The starting design was a 126-residue nanobody (VHH) that sat with all three CDR loops against a strand and neighbouring helices of its target, a type II toxin-antitoxin system RelE family toxin from Piscirickettsia. All structures and changes in binding described here were predicted, not measured.

Target sequence: MPTYELRFKKSAIKDLTKITKSLPKSKRRLLKEQIDSLSYNPQPENSKKLKGYDSLYRVNMDNYRVVYTIEKGCIYIIEVILVAHRGEVYKLLKQMKVT

Starting nanobody sequence: QVQLVESGGGLVQAGGSLRLSCAVSGRTDSIFAMGWFRQAPGKEREFVATIAWFFDRTLYADSVKGRFTISRDTAKNMVFLQMNSLKIEDTALYYCAVGEGSSFSAMRRQEDFDYWGQGTQVTVSS

Predicted structure:
Amino acid sequence: MPTYELRFKKSAIKDLTKITKSLPKSKRRLLKEQIDSLSYNPQPENSKKLKGYDSLYRVNMDNYRVVYTIEKGCIYIIEVILVAHRGEVYKLLKQMKVT
Amino acid sequence: QVQLVESGGGLVQAGGSLRLSCAVSGRTDSIFAMGWFRQAPGKEREFVATIAWFFDRTLYADSVKGRFTISRDTAKNMVFLQMNSLKIEDTALYYCAVGEGSSFSAMRRQEDFDYWGQGTQVTVSS
Repeated sequence: MPTYELRFKKSAIKDLTKITKSLPKSKRRLLKEQIDSLSYNPQPENSKKLKGYDSLYRVNMDNYRVVYTIEKGCIYIIEVILVAHRGEVYKLLKQMKVT
Repeated sequence: QVQLVESGGGLVQAGGSLRLSCAVSGRTDSIFAMGWFRQAPGKEREFVATIAWFFDRTLYADSVKGRFTISRDTAKNMVFLQMNSLKIEDTALYYCAVGEGSSFSAMRRQEDFDYWGQGTQVTVSS
């Protein structure tokens, strides 16, 4: 099976910076492990395709959602678009220019 | 802007050890990776070691594997390079770098890094 290359929008890096400052160590590790595991399994059991978007998926970690795309071309790519509290995801996606 | 200040360089005998530190200040909300590069006189700047900021992913140049260890403290915005079993060939100006790049495949090349310190000299004598 191909291993997916993980990529991050700069917005997602800013999200990670903010969120990890407020998370306990154990929760930071779980979030990082959940994201890293997408390179091996892009659609784990706790993932869903987001309504209203062409190629957006999300995976859960506690009350947080990791929103990403899956692209299969010359190389297989996962791009993390944002990391946000579950109640904030669609609001933040509206503010971004996501297709 | 991002500012980087390296410390911990110096003169050391071959076989010895040295620990480099780098503190990052300014805008620190976009760090994807940090690392160390080095430049010996008359040579191009070369990759030494890099570490992803939020993930347990590290890269080492073949010439330093098993002797150097990169680590980080994200709470303090610091990266470290533990250098053991130093050789004369390790003599160089060591630069700390920050990458705002967005891929684990973009953590090895000089162009993958956006901000640079002034460097700290490491001199290994026989």

Numbering is sequential along each chain, and residues belong to the binder unless assigned to the target. In CDR1, D29 met target K14 and T17, and F32 lay against target F8 and I13. In CDR2, F54 covered target L16 and T17, F55 rested on target F8, K32 and I35, and R57 formed a salt bridge with target D36. In CDR3, E100 paired with target K10, S102 shared a backbone hydrogen bond with target F8, F104 contacted target L6 and F8, and S103 and S105 hydrogen-bonded to target E5. Each step was made on, and compared with, the best design so far, termed the reference.

In step 1, the prediction was that if S102D/S103D were introduced, binding would weaken sharply. Both serines had hydrogen-bonded to the target strand, and the variant could not be placed reliably. Two carboxylates beside target E5 probably caused repulsion. The starting design remained the reference.

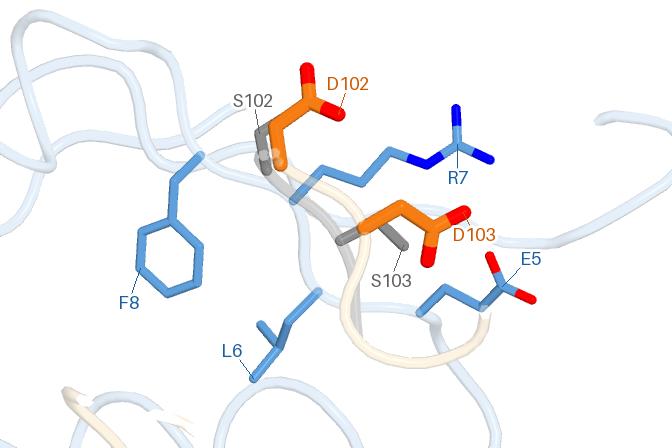
S102D/S103D near target E5 to F8, with old side chains gray, new ones orange and target residues blue. Dashes in these pictures mark polar contacts in a single prediction; the text goes by what most predictions agree on, which may be fewer bonds.

In step 2, introducing F54L/S102G/S105R increased predicted affinity. The smaller L54 kept target L16, gave up target T17 and gained a backbone hydrogen bond to target K32. G102 retained the backbone pairing, which needs no side chain, while R105 lay against target E5 without the former hydrogen bond. D29 also gained a salt bridge with target K14. No mutation could be credited alone, and all three entered the reference.

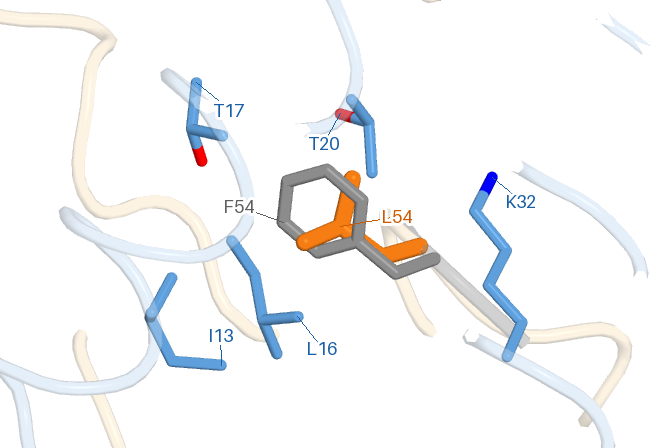
F54L beside target I13, L16, T17, T20 and K32.

The R27W/F32W/L54D variant of step 3 lost much of its predicted affinity and was discarded. No dependable binding mode emerged. F32 and L54 had covered hydrophobic target residues, so a bulkier ring may have crowded the interface, and aspartate beside target L16 would be costly to strip of water.

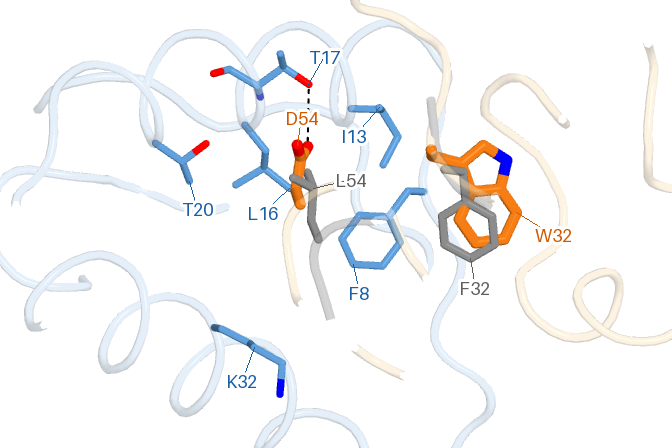
L54D and F32W with target F8, I13, L16 and K32.

With F55L/G102T introduced in step 4, binding was expected to weaken greatly, and the reference stood. L55 held target F8 and I35 but lost target K32, and D29 lost its contacts with target K14. T102 kept the backbone bond and added packing on target F8, although its branched side chain may have shifted the loops.

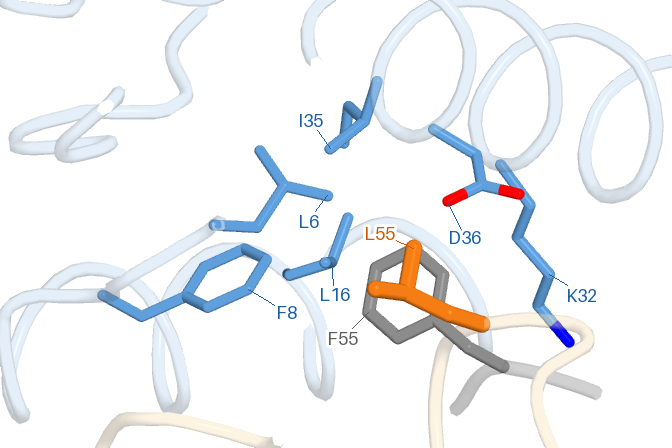
F55L among target F8, K32, I35 and D36.

In step 5, introducing E111G/F113L raised the computed affinity, and both mutations were carried forward. Neither CDR3 position made steady contact with the target before or after, and F104 and R105 lost their packing on the target strand. The contacts did not explain the gain.

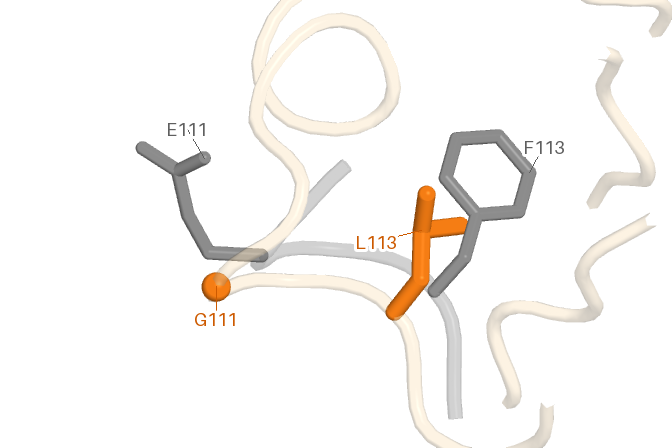
E111G/F113L, with no target residue close enough to be drawn.

The I31P/S103P/F104Y variant of step 6 suffered a large loss of predicted affinity and was dropped. Its position on the target was uncertain. I31 and F104 had only grazed the surface, whereas S103 had hydrogen-bonded to target E5. Proline lacks that hydroxyl and restricts the backbone, making S103P a plausible but unproven cause.

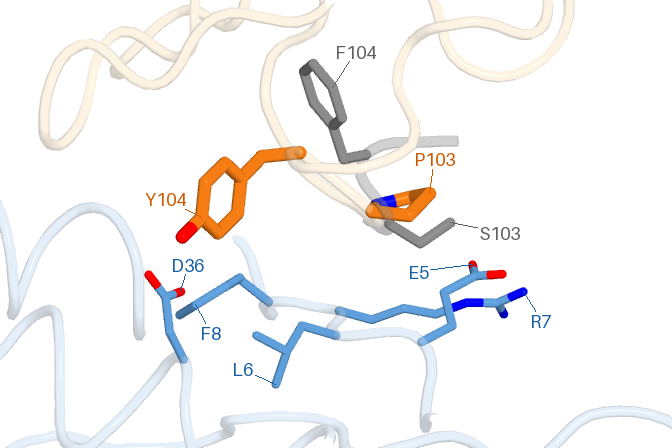
S103P and F104Y near target E5 to F8 and D36.

If L54F/F55L were introduced, as in step 7, binding was predicted to stay about the same. F54 spread over target I13, L16, T17 and T20 but lost the backbone bond to target K32. L55 kept target F8 and exchanged target K32 and I35 for D36. Gains and losses may have cancelled, and the reference was retained.

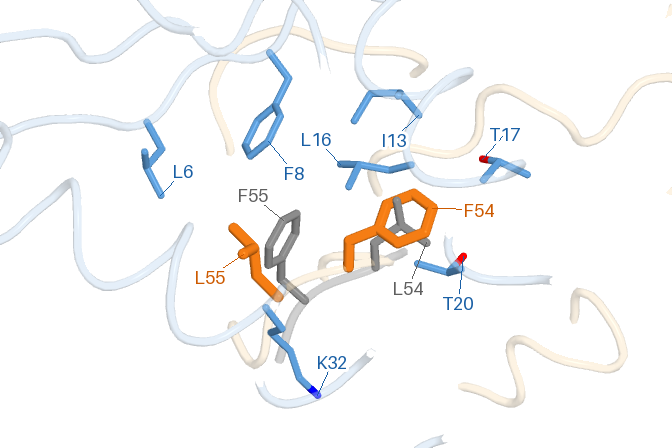
L54F/F55L with target F8, I13, L16, T17, T20 and K32.

In step 8, introducing I31T/G101S decreased predicted affinity, and neither was kept. T31, like the isoleucine, only brushed target I13, while S101 made new contacts with target K9 and K10. Added contact thus brought no net benefit, perhaps because the loop relied on the backbone freedom of glycine.

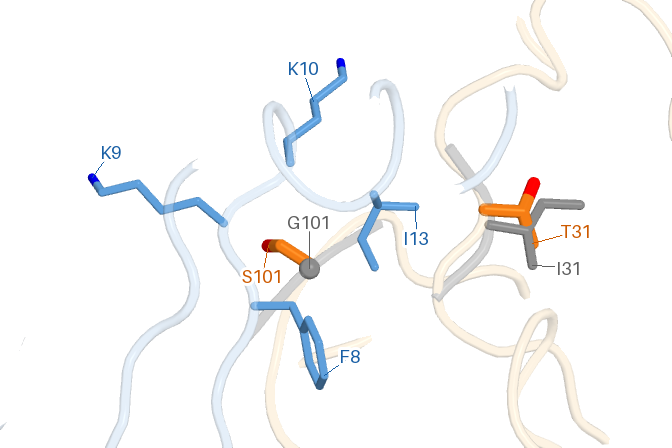
G101S and I31T beside target F8, K9, K10 and I13.

The F32I/F55W variant of step 9 lost modelled affinity and was set aside. I32 still lay on target F8 and I13, and W55 kept its predecessor's partners while adding a hydrogen bond to target D36. The contacts offered no clear reason for the loss.

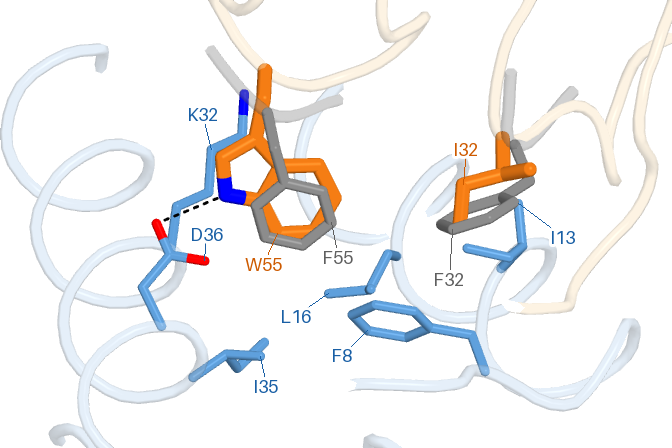
F55W and F32I among target F8, I13, K32, I35 and D36.

With F55Y/E100K introduced in step 10, binding was predicted to become far weaker, so the reference stood. No reliable complex was obtained. E100K replaced a salt bridge to target K10 with a probably repulsive like charge, while F55Y added a hydroxyl in a largely hydrophobic site. Either could have contributed.

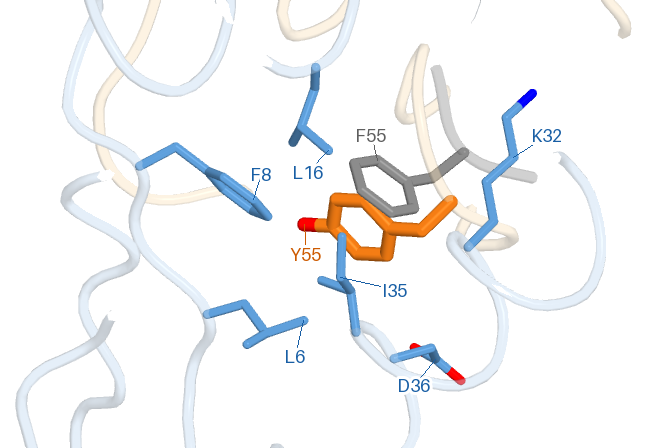
F55Y near target L6, F8, L16, K32, I35 and D36.

In step 11, introducing S30D/R57S/S103N greatly decreased computed affinity, and the variant was rejected. It had no well-defined placement. S30 had rested on target K10 and K14, R57 had paired with target D36, and S103 had bonded to target E5. Disturbing these polar sites in all three loops at once probably removed too much support.

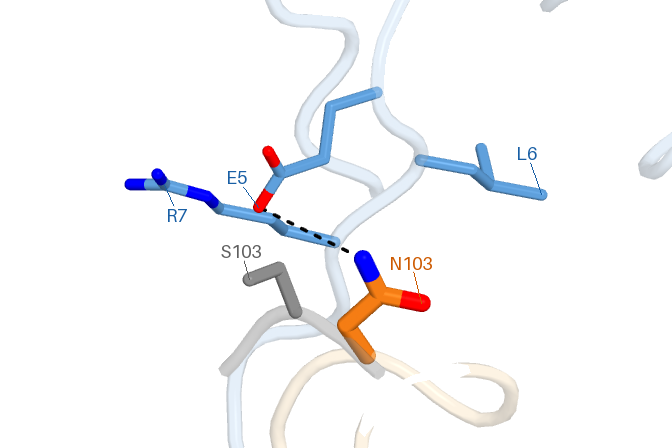
S103N beside target E5, L6 and R7.

The D29N/F32L variant of step 12 roughly kept its predicted affinity and did not replace the reference. N29 preserved the contact with target K14 and the backbone hydrogen bond to target T17, and L32 still covered target F8 and I13. Neither the charge at position 29 nor the ring at position 32 appeared essential.

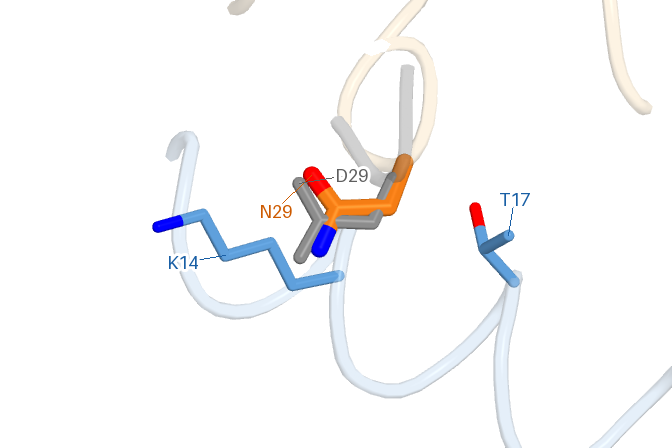
D29N beside target K14 and T17.

In step 13, the prediction was that binding would weaken if S30G/R57N/R105K were introduced. G30 had no side chain to rest on target K10 and K14, N57 lost the salt bridge to target D36, and K105 made no lasting contact. F55 also came away from target F8. These losses plausibly added up, and the mutations were not kept.

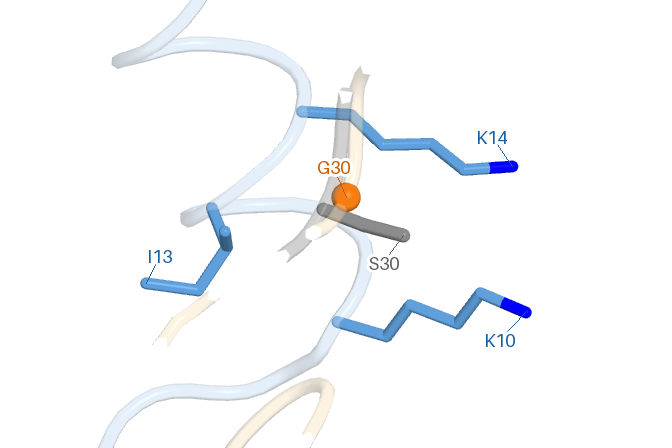
S30G near target K10, I13 and K14.

In step 14, introducing D29W/F32W/L54E sharply reduced predicted affinity, leaving the reference unchanged. The binder adopted a different pose: W29 moved to target K21 and R28, W32 left target F8 and I13 for L16, K32 and I35, and E54 formed salt bridges with target R28 and K32. The added bulk and charge apparently did not suit the original arrangement, and the new contacts did not compensate.

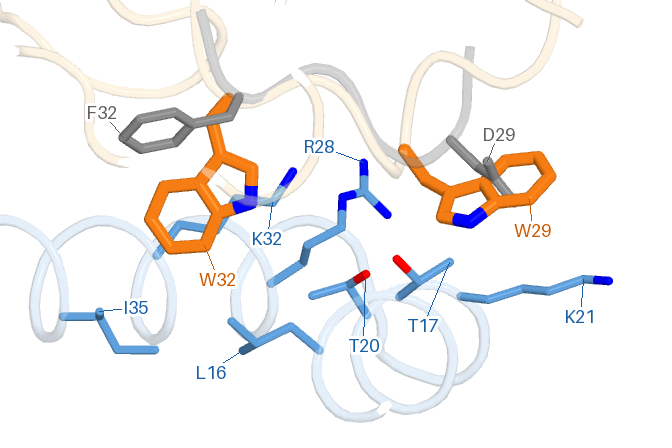
D29W and F32W near target L16, K21, R28, K32 and I35, with the old binder laid onto the new pose.

The S30R/F32Y variant of step 15 gained predicted affinity and became the reference. R30 lay on target I13 and K14, where serine had met target K10 and K14, and Y32 retained target F8 and I13. The salt bridge to target K10 passed from E100 to D114. The long aliphatic stem of arginine may have covered the helix better, although the two mutations were not separated.

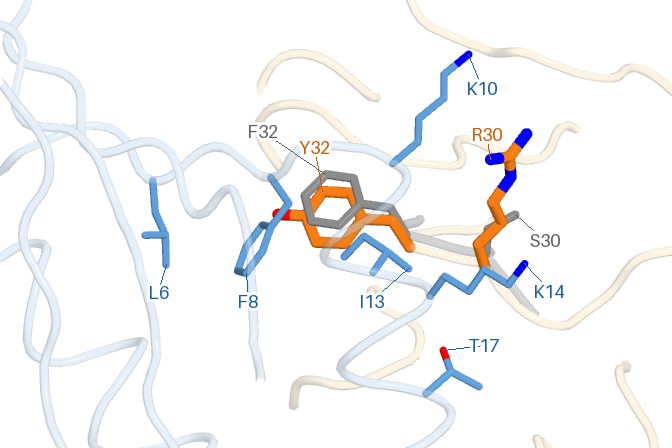
S30R/F32Y with target F8, K10, I13, K14 and T17.

With L54I/S103T introduced in step 16, binding was expected to remain about the same, and the reference was kept. I54 stayed on target L16 without the backbone bond to target K32. T103 preserved the hydrogen bond to target E5 and also touched target R7. Both conservative mutations seemed to retain the chemistry that mattered.

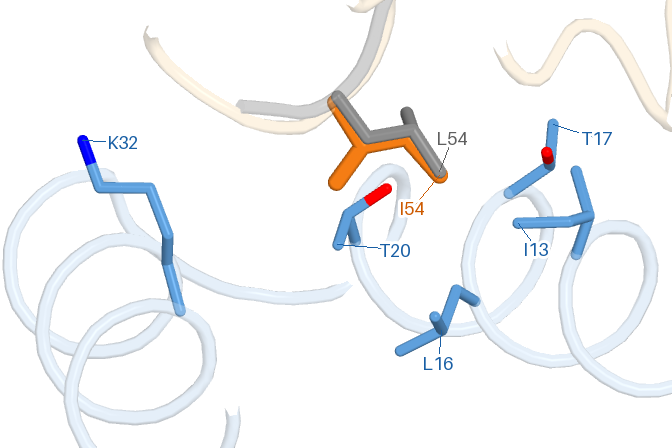
L54I beside target I13, L16, T17, T20 and K32.

The best design overall came from step 15. It carried S30R/F32Y/F54L/S102G/S105R/E111G/F113L, had a confidently modelled interface and was predicted to bind far better than the start.

Final nanobody sequence: QVQLVESGGGLVQAGGSLRLSCAVSGRTDRIYAMGWFRQAPGKEREFVATIAWLFDRTLYADSVKGRFTISRDTAKNMVFLQMNSLKIEDTALYYCAVGEGGSFRAMRRQGDLDYWGQGTQVTVSS

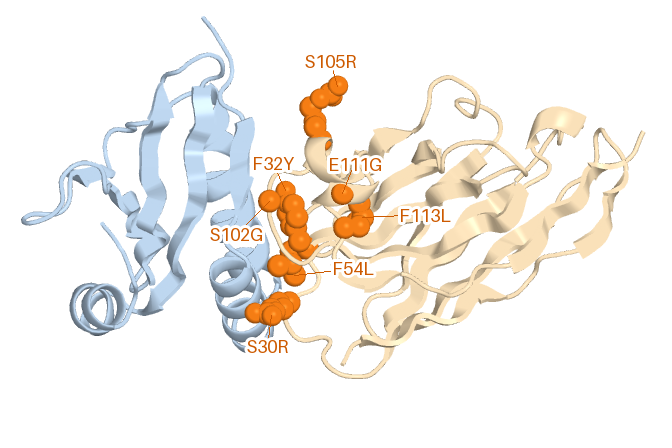
The final complex, with the target pale blue, the binder pale orange and side chains that differ from the start as orange spheres.

The predictions favored a binder that covered the hydrophobic patch of target F8, I13, L16 and I35 through positions 32, 54 and 55. Tyrosine, phenylalanine or leucine served at position 32, leucine or a similar hydrophobic residue at 54, and phenylalanine at 55, where leucine was tolerated alongside F54. Along the target strand, they favored glycine at 101, a very small residue at 102 for backbone pairing with target F8, and serine or threonine at 103 for target E5. At the rim, the better designs had aspartate or asparagine at 29, arginine at 30 and an acidic partner for target K10. They also retained R57, although its salt bridge was not among the final contacts.

Designs with tryptophan at 32 or 55, acidic residues at 54, 102 or 103, proline at 103 or lysine at 100 were all disfavored. Because every step combined mutations, these single-position preferences remain inferences.